A tryptophan on a beta strand, with helices close by, marked the binding site on the target, a bacterial 4,5-dioxygenase. All structures and binding outcomes described here were predicted by computer, and none was measured.

Target sequence: MAINGFHAHVYFDEHTFSQAAALCQAAHQRFSIPMGHMHRKPVGPHPCWSCQLTLPRRLVGEVIPWLMASRNGLTVFVHGLSGDDLRDHTELVMWLGDSLPLDLSTFGLSP

Starting minibinder, 73 residues: NSFDLKWVAVPQKGGDHVWYAFTKTPNGYRLAVGQAKSQREFLRAEGSLPTVDISDEEAIRIIEEKLAEILAQ

In silico complex, binder last:
Amino acid sequence: MAINGFHAHVYFDEHTFSQAAALCQAAHQRFSIPMGHMHRKPVGPHPCWSCQLTLPRRLVGEVIPWLMASRNGLTVFVHGLSGDDLRDHTELVMWLGDSLPLDLSTFGLSP
Amino acid sequence: NSFDLKWVAVPQKGGDHVWYAFTKTPNGYRLAVGQAKSQREFLRAEGSLPTVDISDEEAIRIIEEKLAEILAQ
């Protein structure tokens, strides 16, 4: 299955909300990439608050290095989009910063 | 886990993935490379992997090159 792009999830909490919002807004404006909702609760596999950026295939090589330089301590979880959610979150992953334990139960992996 | 960046690159000739782990240093990054079928397996062996110090520019080049390889598959 071809990989058509990536999602980048900027993780944050109540103390880093403004920093995360600024990072996501800057990425959205600089690269014209989709920015999702600033979730103030864990959603899906994500163990904390997060905001999704959609990284099209043609831009991923520019956006990832920019995120590395701009995240300033925020954790950013990047994963591929292959059509297989479990593969996307276990094999096609990139962590900018320390990794966090994902809740993979919705993908049928854990009890 | 002290890495600033970790990712997986899928090798063309096996079931294993090549993992790249970068730890920020004052002059760039410390890179460890290993093969494993999962992140957990890679992290378990991580401390025994040889490392090399690279510049910021080299780290970015490696990331761009490996993303291009993944997207070509």

At the start, the binder's first strand paired with the target backbone at Trp95, while its second helix lay against target residues including Phe6, Ile64 and Met68. Each round altered the parent, meaning the best design up to that point, and was compared with it.

Introduced into the first strand in round 1, leucine 5 to arginine was a predicted setback for binding. The leucine had nestled against target Met68, Met94 and Leu96, and the variant could not be placed reliably. In that arrangement, a charge probably suited the hydrophobic patch poorly.

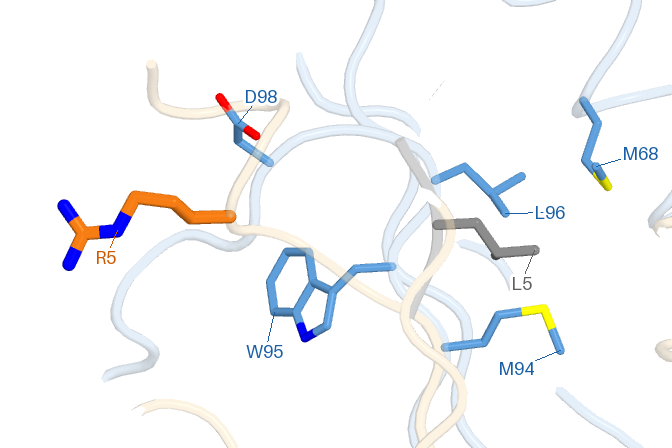
Leucine 5 (gray) to arginine (orange), overlaid on the parent's pose, with target Met68, Met94 and Leu96 in blue. Throughout, dashed lines are the polar contacts of just the one model drawn; a bond that most other predictions lack is treated as absent in the text.

In round 2, aspartate 4 to histidine was predicted to be neutral and was not kept. This loop position traded a backbone hydrogen bond with target Gly97 for glancing contact with Arg71 and Asp98, suggesting that the aspartate was dispensable here.

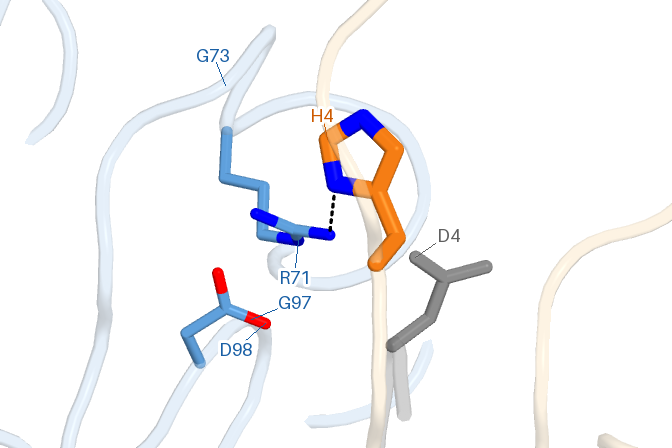
Aspartate 4 to histidine, near target Arg71, Gly97 and Asp98.

When the binder took on glutamate 64 to arginine in round 3, the result was a large improvement in predicted binding. From the second helix, the glutamate had only grazed target Gly61 and Pro65, whereas the arginine lay against Gly61 and hydrogen-bonded to its backbone. Longer reach and hydrogen-bond donors plausibly helped. This variant became the parent.

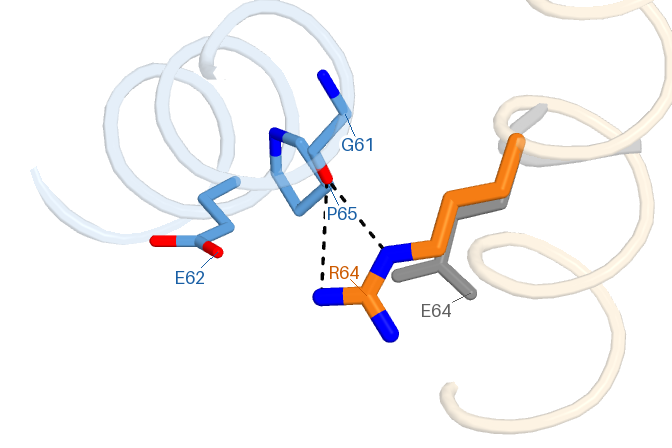
Glutamate 64 to arginine, beside target Gly61, Glu62 and Pro65.

Introduced into the same helix in round 4, leucine 67 to serine was a large setback for modelled binding. The leucine had contacted target Phe6, Val60, Ile64 and Met94, but serine merely brushed Val60 and Ile64. It was probably too small and polar to cover this surface.

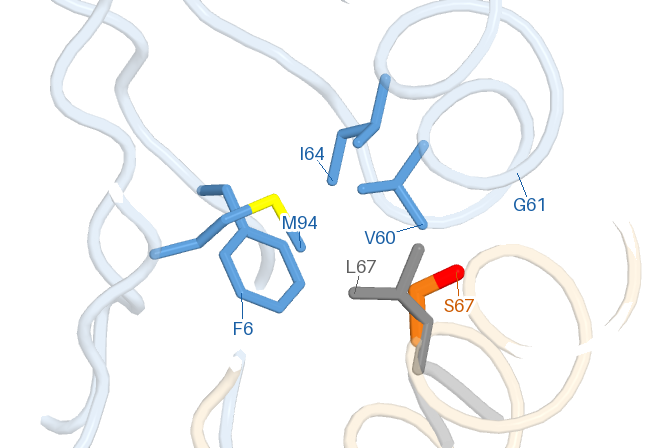
Leucine 67 to serine, with target Phe6, Val60, Ile64 and Met94.

Applied in round 5, isoleucine 63 to proline was predicted to be highly detrimental. The isoleucine had rested on target Met68, and no dependable complex emerged for the variant. Proline lacks a backbone amide hydrogen and may have distorted the second helix.

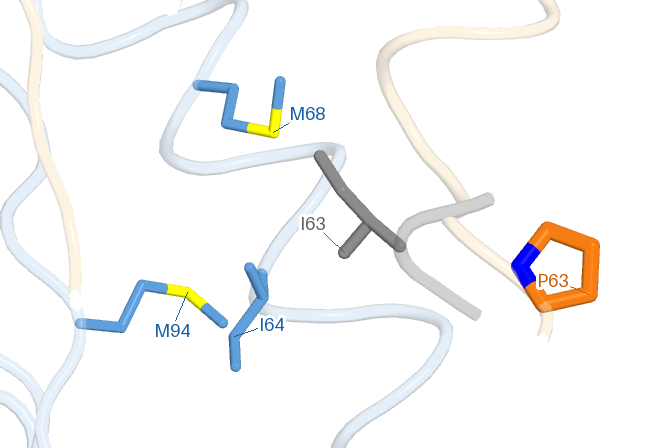
Isoleucine 63 to proline, overlaid on the parent's pose, near target Ile64, Met68 and Met94.

With aspartate 4 to valine, leucine 5 to phenylalanine and leucine 67 to glutamate, round 6's parent would have been altered in three places, but that combination belonged to round 7. Round 6 itself made phenylalanine 3 to methionine, with no appreciable change in predicted binding. Light contact with target Arg71 gave way to packing against Ala69, while binder Gln39 lost its hydrogen bond to target Ser99. This loop substitution was not kept.

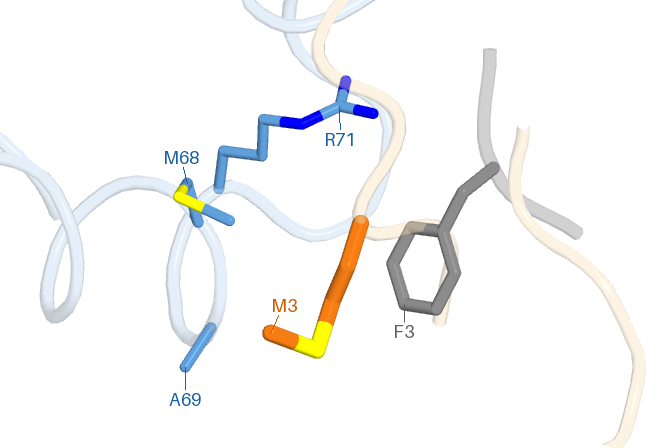
Phenylalanine 3 to methionine, with the parent overlaid on the new pose, near target Ala69 and Arg71.

Introduced together in round 7, the substitutions to Val4, Phe5 and Glu67 were a large predicted setback, leaving no reliable pose. In the parent, Asp4 formed a salt bridge with target Arg71, and Leu5 by now only skimmed target Trp95, Leu96 and Gly97. Putting a charge in Leu67's hydrophobic seat was a plausible cause, although the three effects could not be separated.

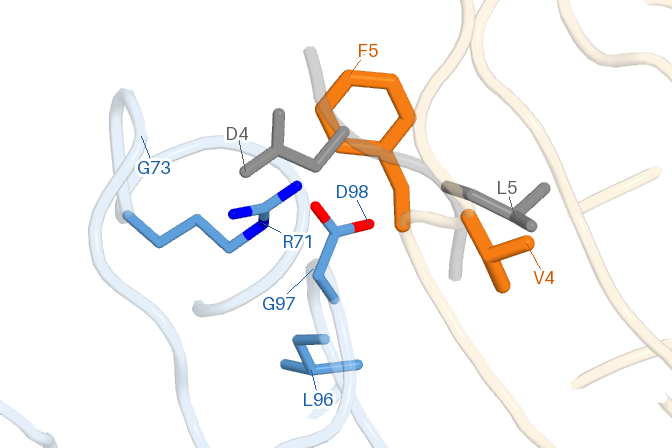
Leucine 5 to phenylalanine and aspartate 4 to valine, overlaid on the parent's pose, near target Arg71, Leu96 and Asp98.

Applied in round 8, leucine 5 to lysine, tryptophan 7 to leucine and histidine 17 to proline were predicted to be beneficial, and all were carried forward. Lys5 gained a backbone hydrogen bond with target Gly97. Leu7 kept the backbone pairing with target Trp95 and added packing against it, while Pro17, in a loop, touched target Glu91 as the histidine had. No single substitution could be credited. The strand pairing had shifted since the start, with position 7 replacing position 6 opposite Trp95, which may explain why position 5 now tolerated a charge.

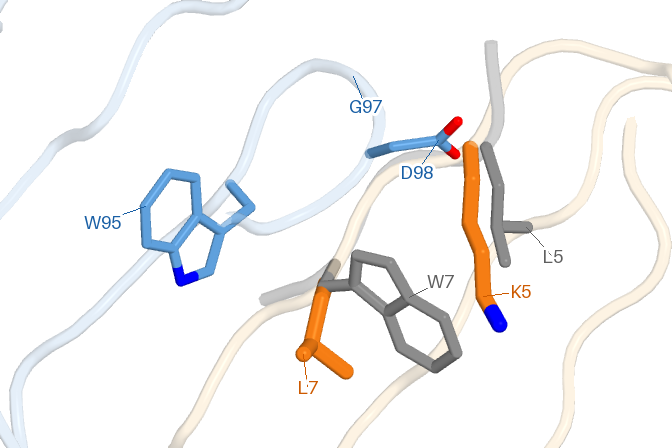
Leucine 5 to lysine and tryptophan 7 to leucine, along target Trp95, Gly97 and Asp98.

When the binder took on lysine 6 to valine in round 9, predicted binding improved, giving a new parent. Both side chains met target Met68 and Leu96, but the lysine had also brought its positive charge close to target Arg71. Valine, which suits strands, probably preserved the packing while removing the repulsion.

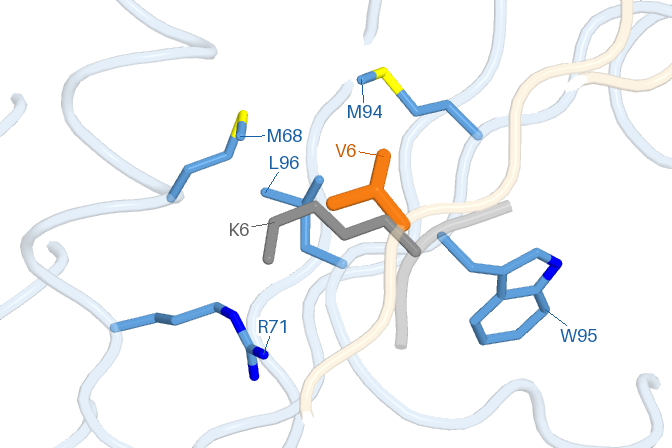
Lysine 6 to valine, facing target Met68, Arg71 and Leu96.

Introduced in round 10, serine 2 to histidine, alanine 9 to tyrosine and leucine 71 to glutamate were a large setback for computed binding. His2 gained a hydrogen bond to target Asp98, and Tyr9 spread over target Leu92, Val93 and Met94 but lost the backbone pairing with Val93. Glu71 left the leucine's site on target Ile3, Phe6 and Arg57 for Arg58 and Gly61. The binder shifted, and its new contacts apparently did not make up for the old ones.

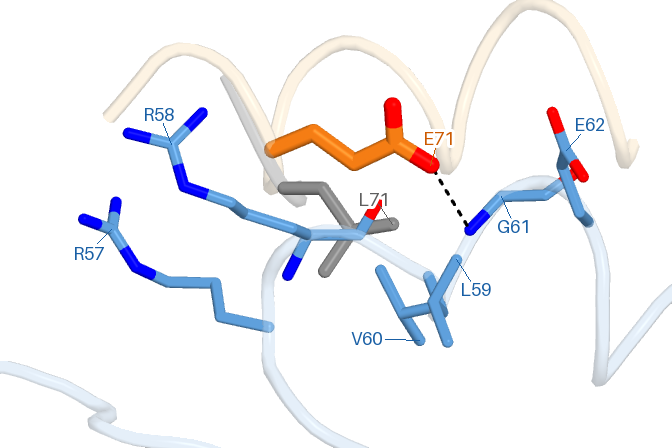
Leucine 71 to glutamate, with the parent overlaid on the new pose, near target Arg57, Arg58 and Gly61.

Applied in round 11, leucine 7 to lysine, alanine 9 to methionine and glutamine 39 to phenylalanine were predicted to be detrimental. Both strand positions kept their backbone pairing, but Lys7 no longer packed against target Trp95, while Met9 added contacts with target Thr90, Glu91 and Val93. In the first helix, Phe39 replaced hydrogen bonds to target Trp95 and Ser99 with packing. Either loss could have contributed.

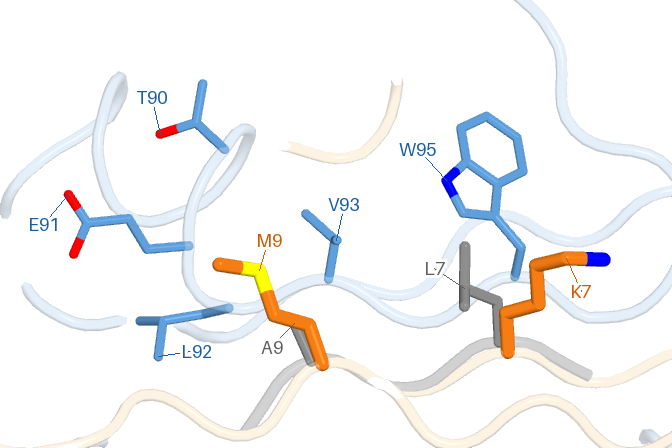
Alanine 9 to methionine and leucine 7 to lysine, with target Thr90, Glu91, Val93 and Trp95.

Taking on proline 11 to methionine, glutamine 39 to tyrosine and isoleucine 60 to methionine in round 12 brought a large loss of predicted binding. Met11 kept contact with target Leu92 and added Glu91, and Met60 stayed on target Pro65 and Met68. Tyr39 hydrogen-bonded to the backbone of target Leu100 but only packed against Trp95 and Ser99. Losing the glutamine's bonds may have mattered, as may binder Leu67 parting from target Val60.

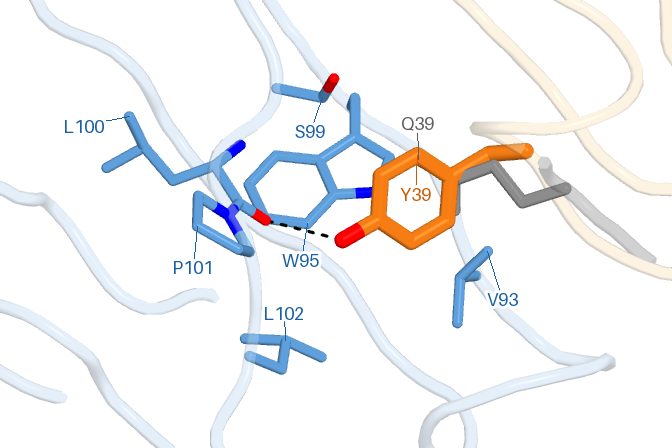
Glutamine 39 to tyrosine, beside target Trp95, Ser99 and Leu100.

Introduced at the binder's C-terminus in round 13, glutamine 73 to asparagine was a neutral change in the prediction, and the parent stayed. The glutamine had scarcely reached target Met1 and Ala2, and the asparagine only grazed Met1, consistent with a peripheral position.

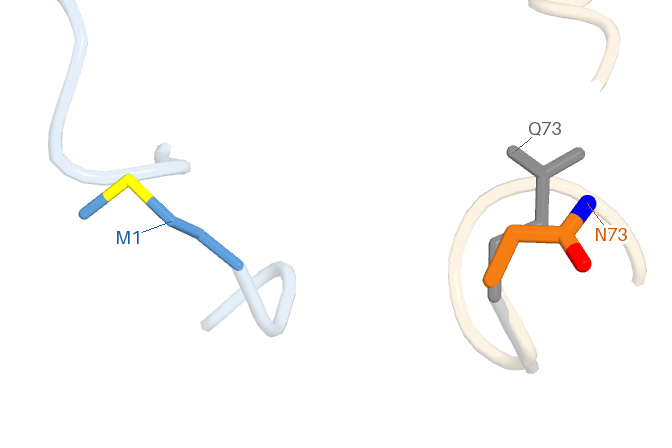
Glutamine 73 to asparagine, near target Met1.

Applied to the third strand in round 14, tyrosine 29 to glutamate was predicted to be neutral and was not kept. The tyrosine's marginal contact with target Met68 disappeared, apparently at little cost.

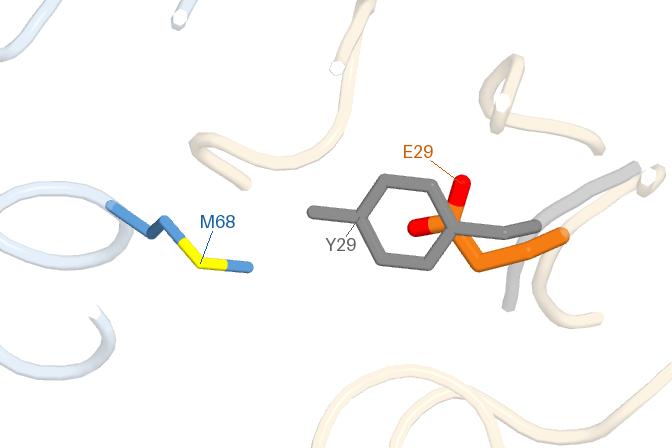
Tyrosine 29 to glutamate, near target Met68.

When the binder took on proline 11 to arginine in round 15, the result was a loss of modelled binding. This loop position exchanged packing against target Leu92 for packing and a salt bridge with Glu91, which binder Pro17 ceased to touch. The charge pair seemingly did not compensate for proline's fit or rigidity.

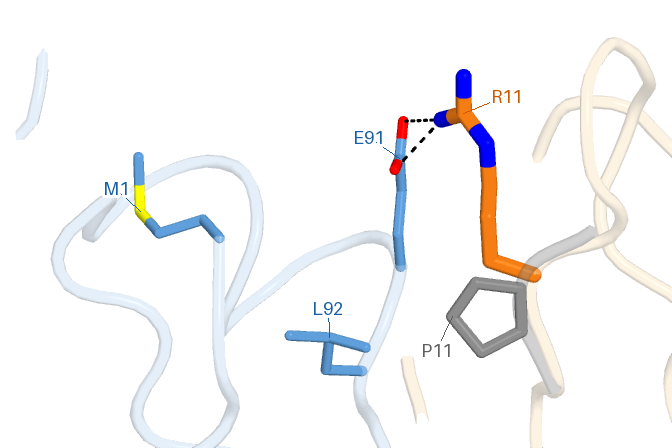
Proline 11 to arginine, with target Glu91 and Leu92.

Introduced into the second strand in round 16, tryptophan 19 to tyrosine was neutral for predicted binding, leaving the parent in place. Packing against target Val93 gave way to slight contact with Thr90, and binder Pro17 again left target Glu91. The contacts did not explain why these losses were tolerated.

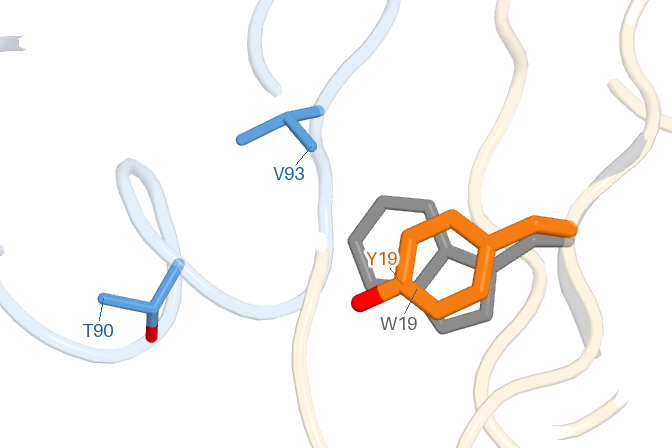
Tryptophan 19 to tyrosine, near target Thr90 and Val93.

Applied alone in round 17, glutamine 39 to phenylalanine was predicted to be detrimental. The ring touched target Ser99 but could not reproduce the amide's hydrogen bonds to Trp95 and Ser99, and binder Arg64 lost packing against target Gly61 and Pro65. Together with rounds 11 and 12, this suggested that position 39 preferred a polar amide to an aromatic ring.

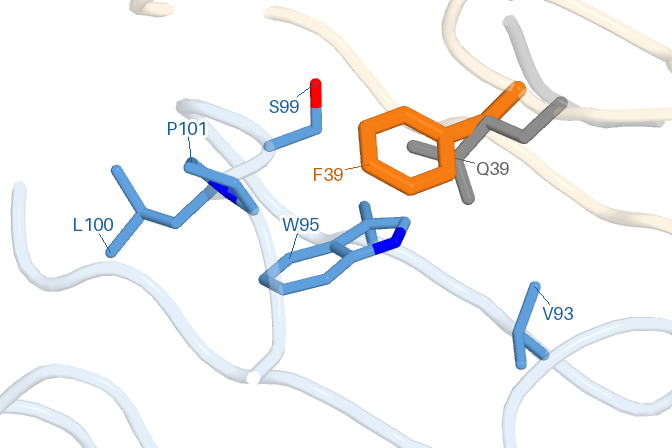
Glutamine 39 to phenylalanine, beside target Trp95 and Ser99.

The best design overall came from round 9. It carried Lys5, Val6, Leu7, Pro17 and Arg64, had a confidently modelled interface, and was predicted to bind far better than the start.

Its sequence: NSFDKVLVAVPQKGGDPVWYAFTKTPNGYRLAVGQAKSQREFLRAEGSLPTVDISDEEAIRIIREKLAEILAQ

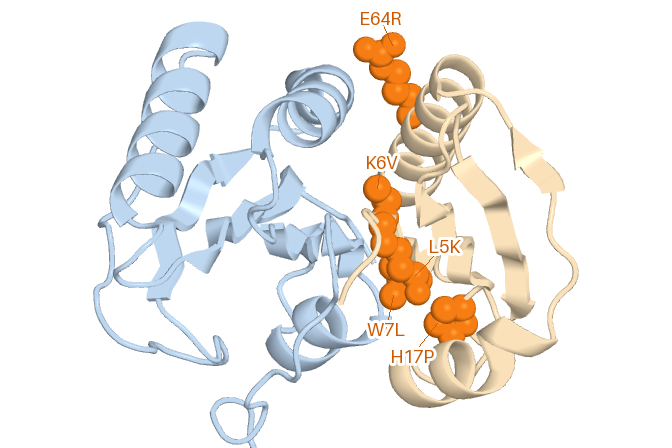
The final complex, with the target pale blue, the binder pale orange and side chains that differ from the start as orange spheres.

The predictions favored a binder that held this target with both a strand and a helix. On the strand, binder positions 5, 7 and 9 paired with the backbone of target Gly97, Trp95 and Val93. Compact hydrophobic side chains sat between them, Val6 against target Met68 and Leu96, and Val8 against Met94. Nearby, the preferred residues were proline at 11, against target Leu92, and glutamine at 39, bonded to target Trp95 and Ser99.

On the helix, the predictions favored arginine at 64, reaching the backbone of target Gly61, and aliphatic residues at 60, 63, 67, 70 and 71 covering the target surface from Met68 to Ile3. They disfavored a small polar residue at 67, proline at 63, lysine at 6 beside target Arg71, arginine at 11 and aromatic rings at 39. Glutamate at 67 or 71 also looked worth avoiding, although each was tried only alongside other substitutions.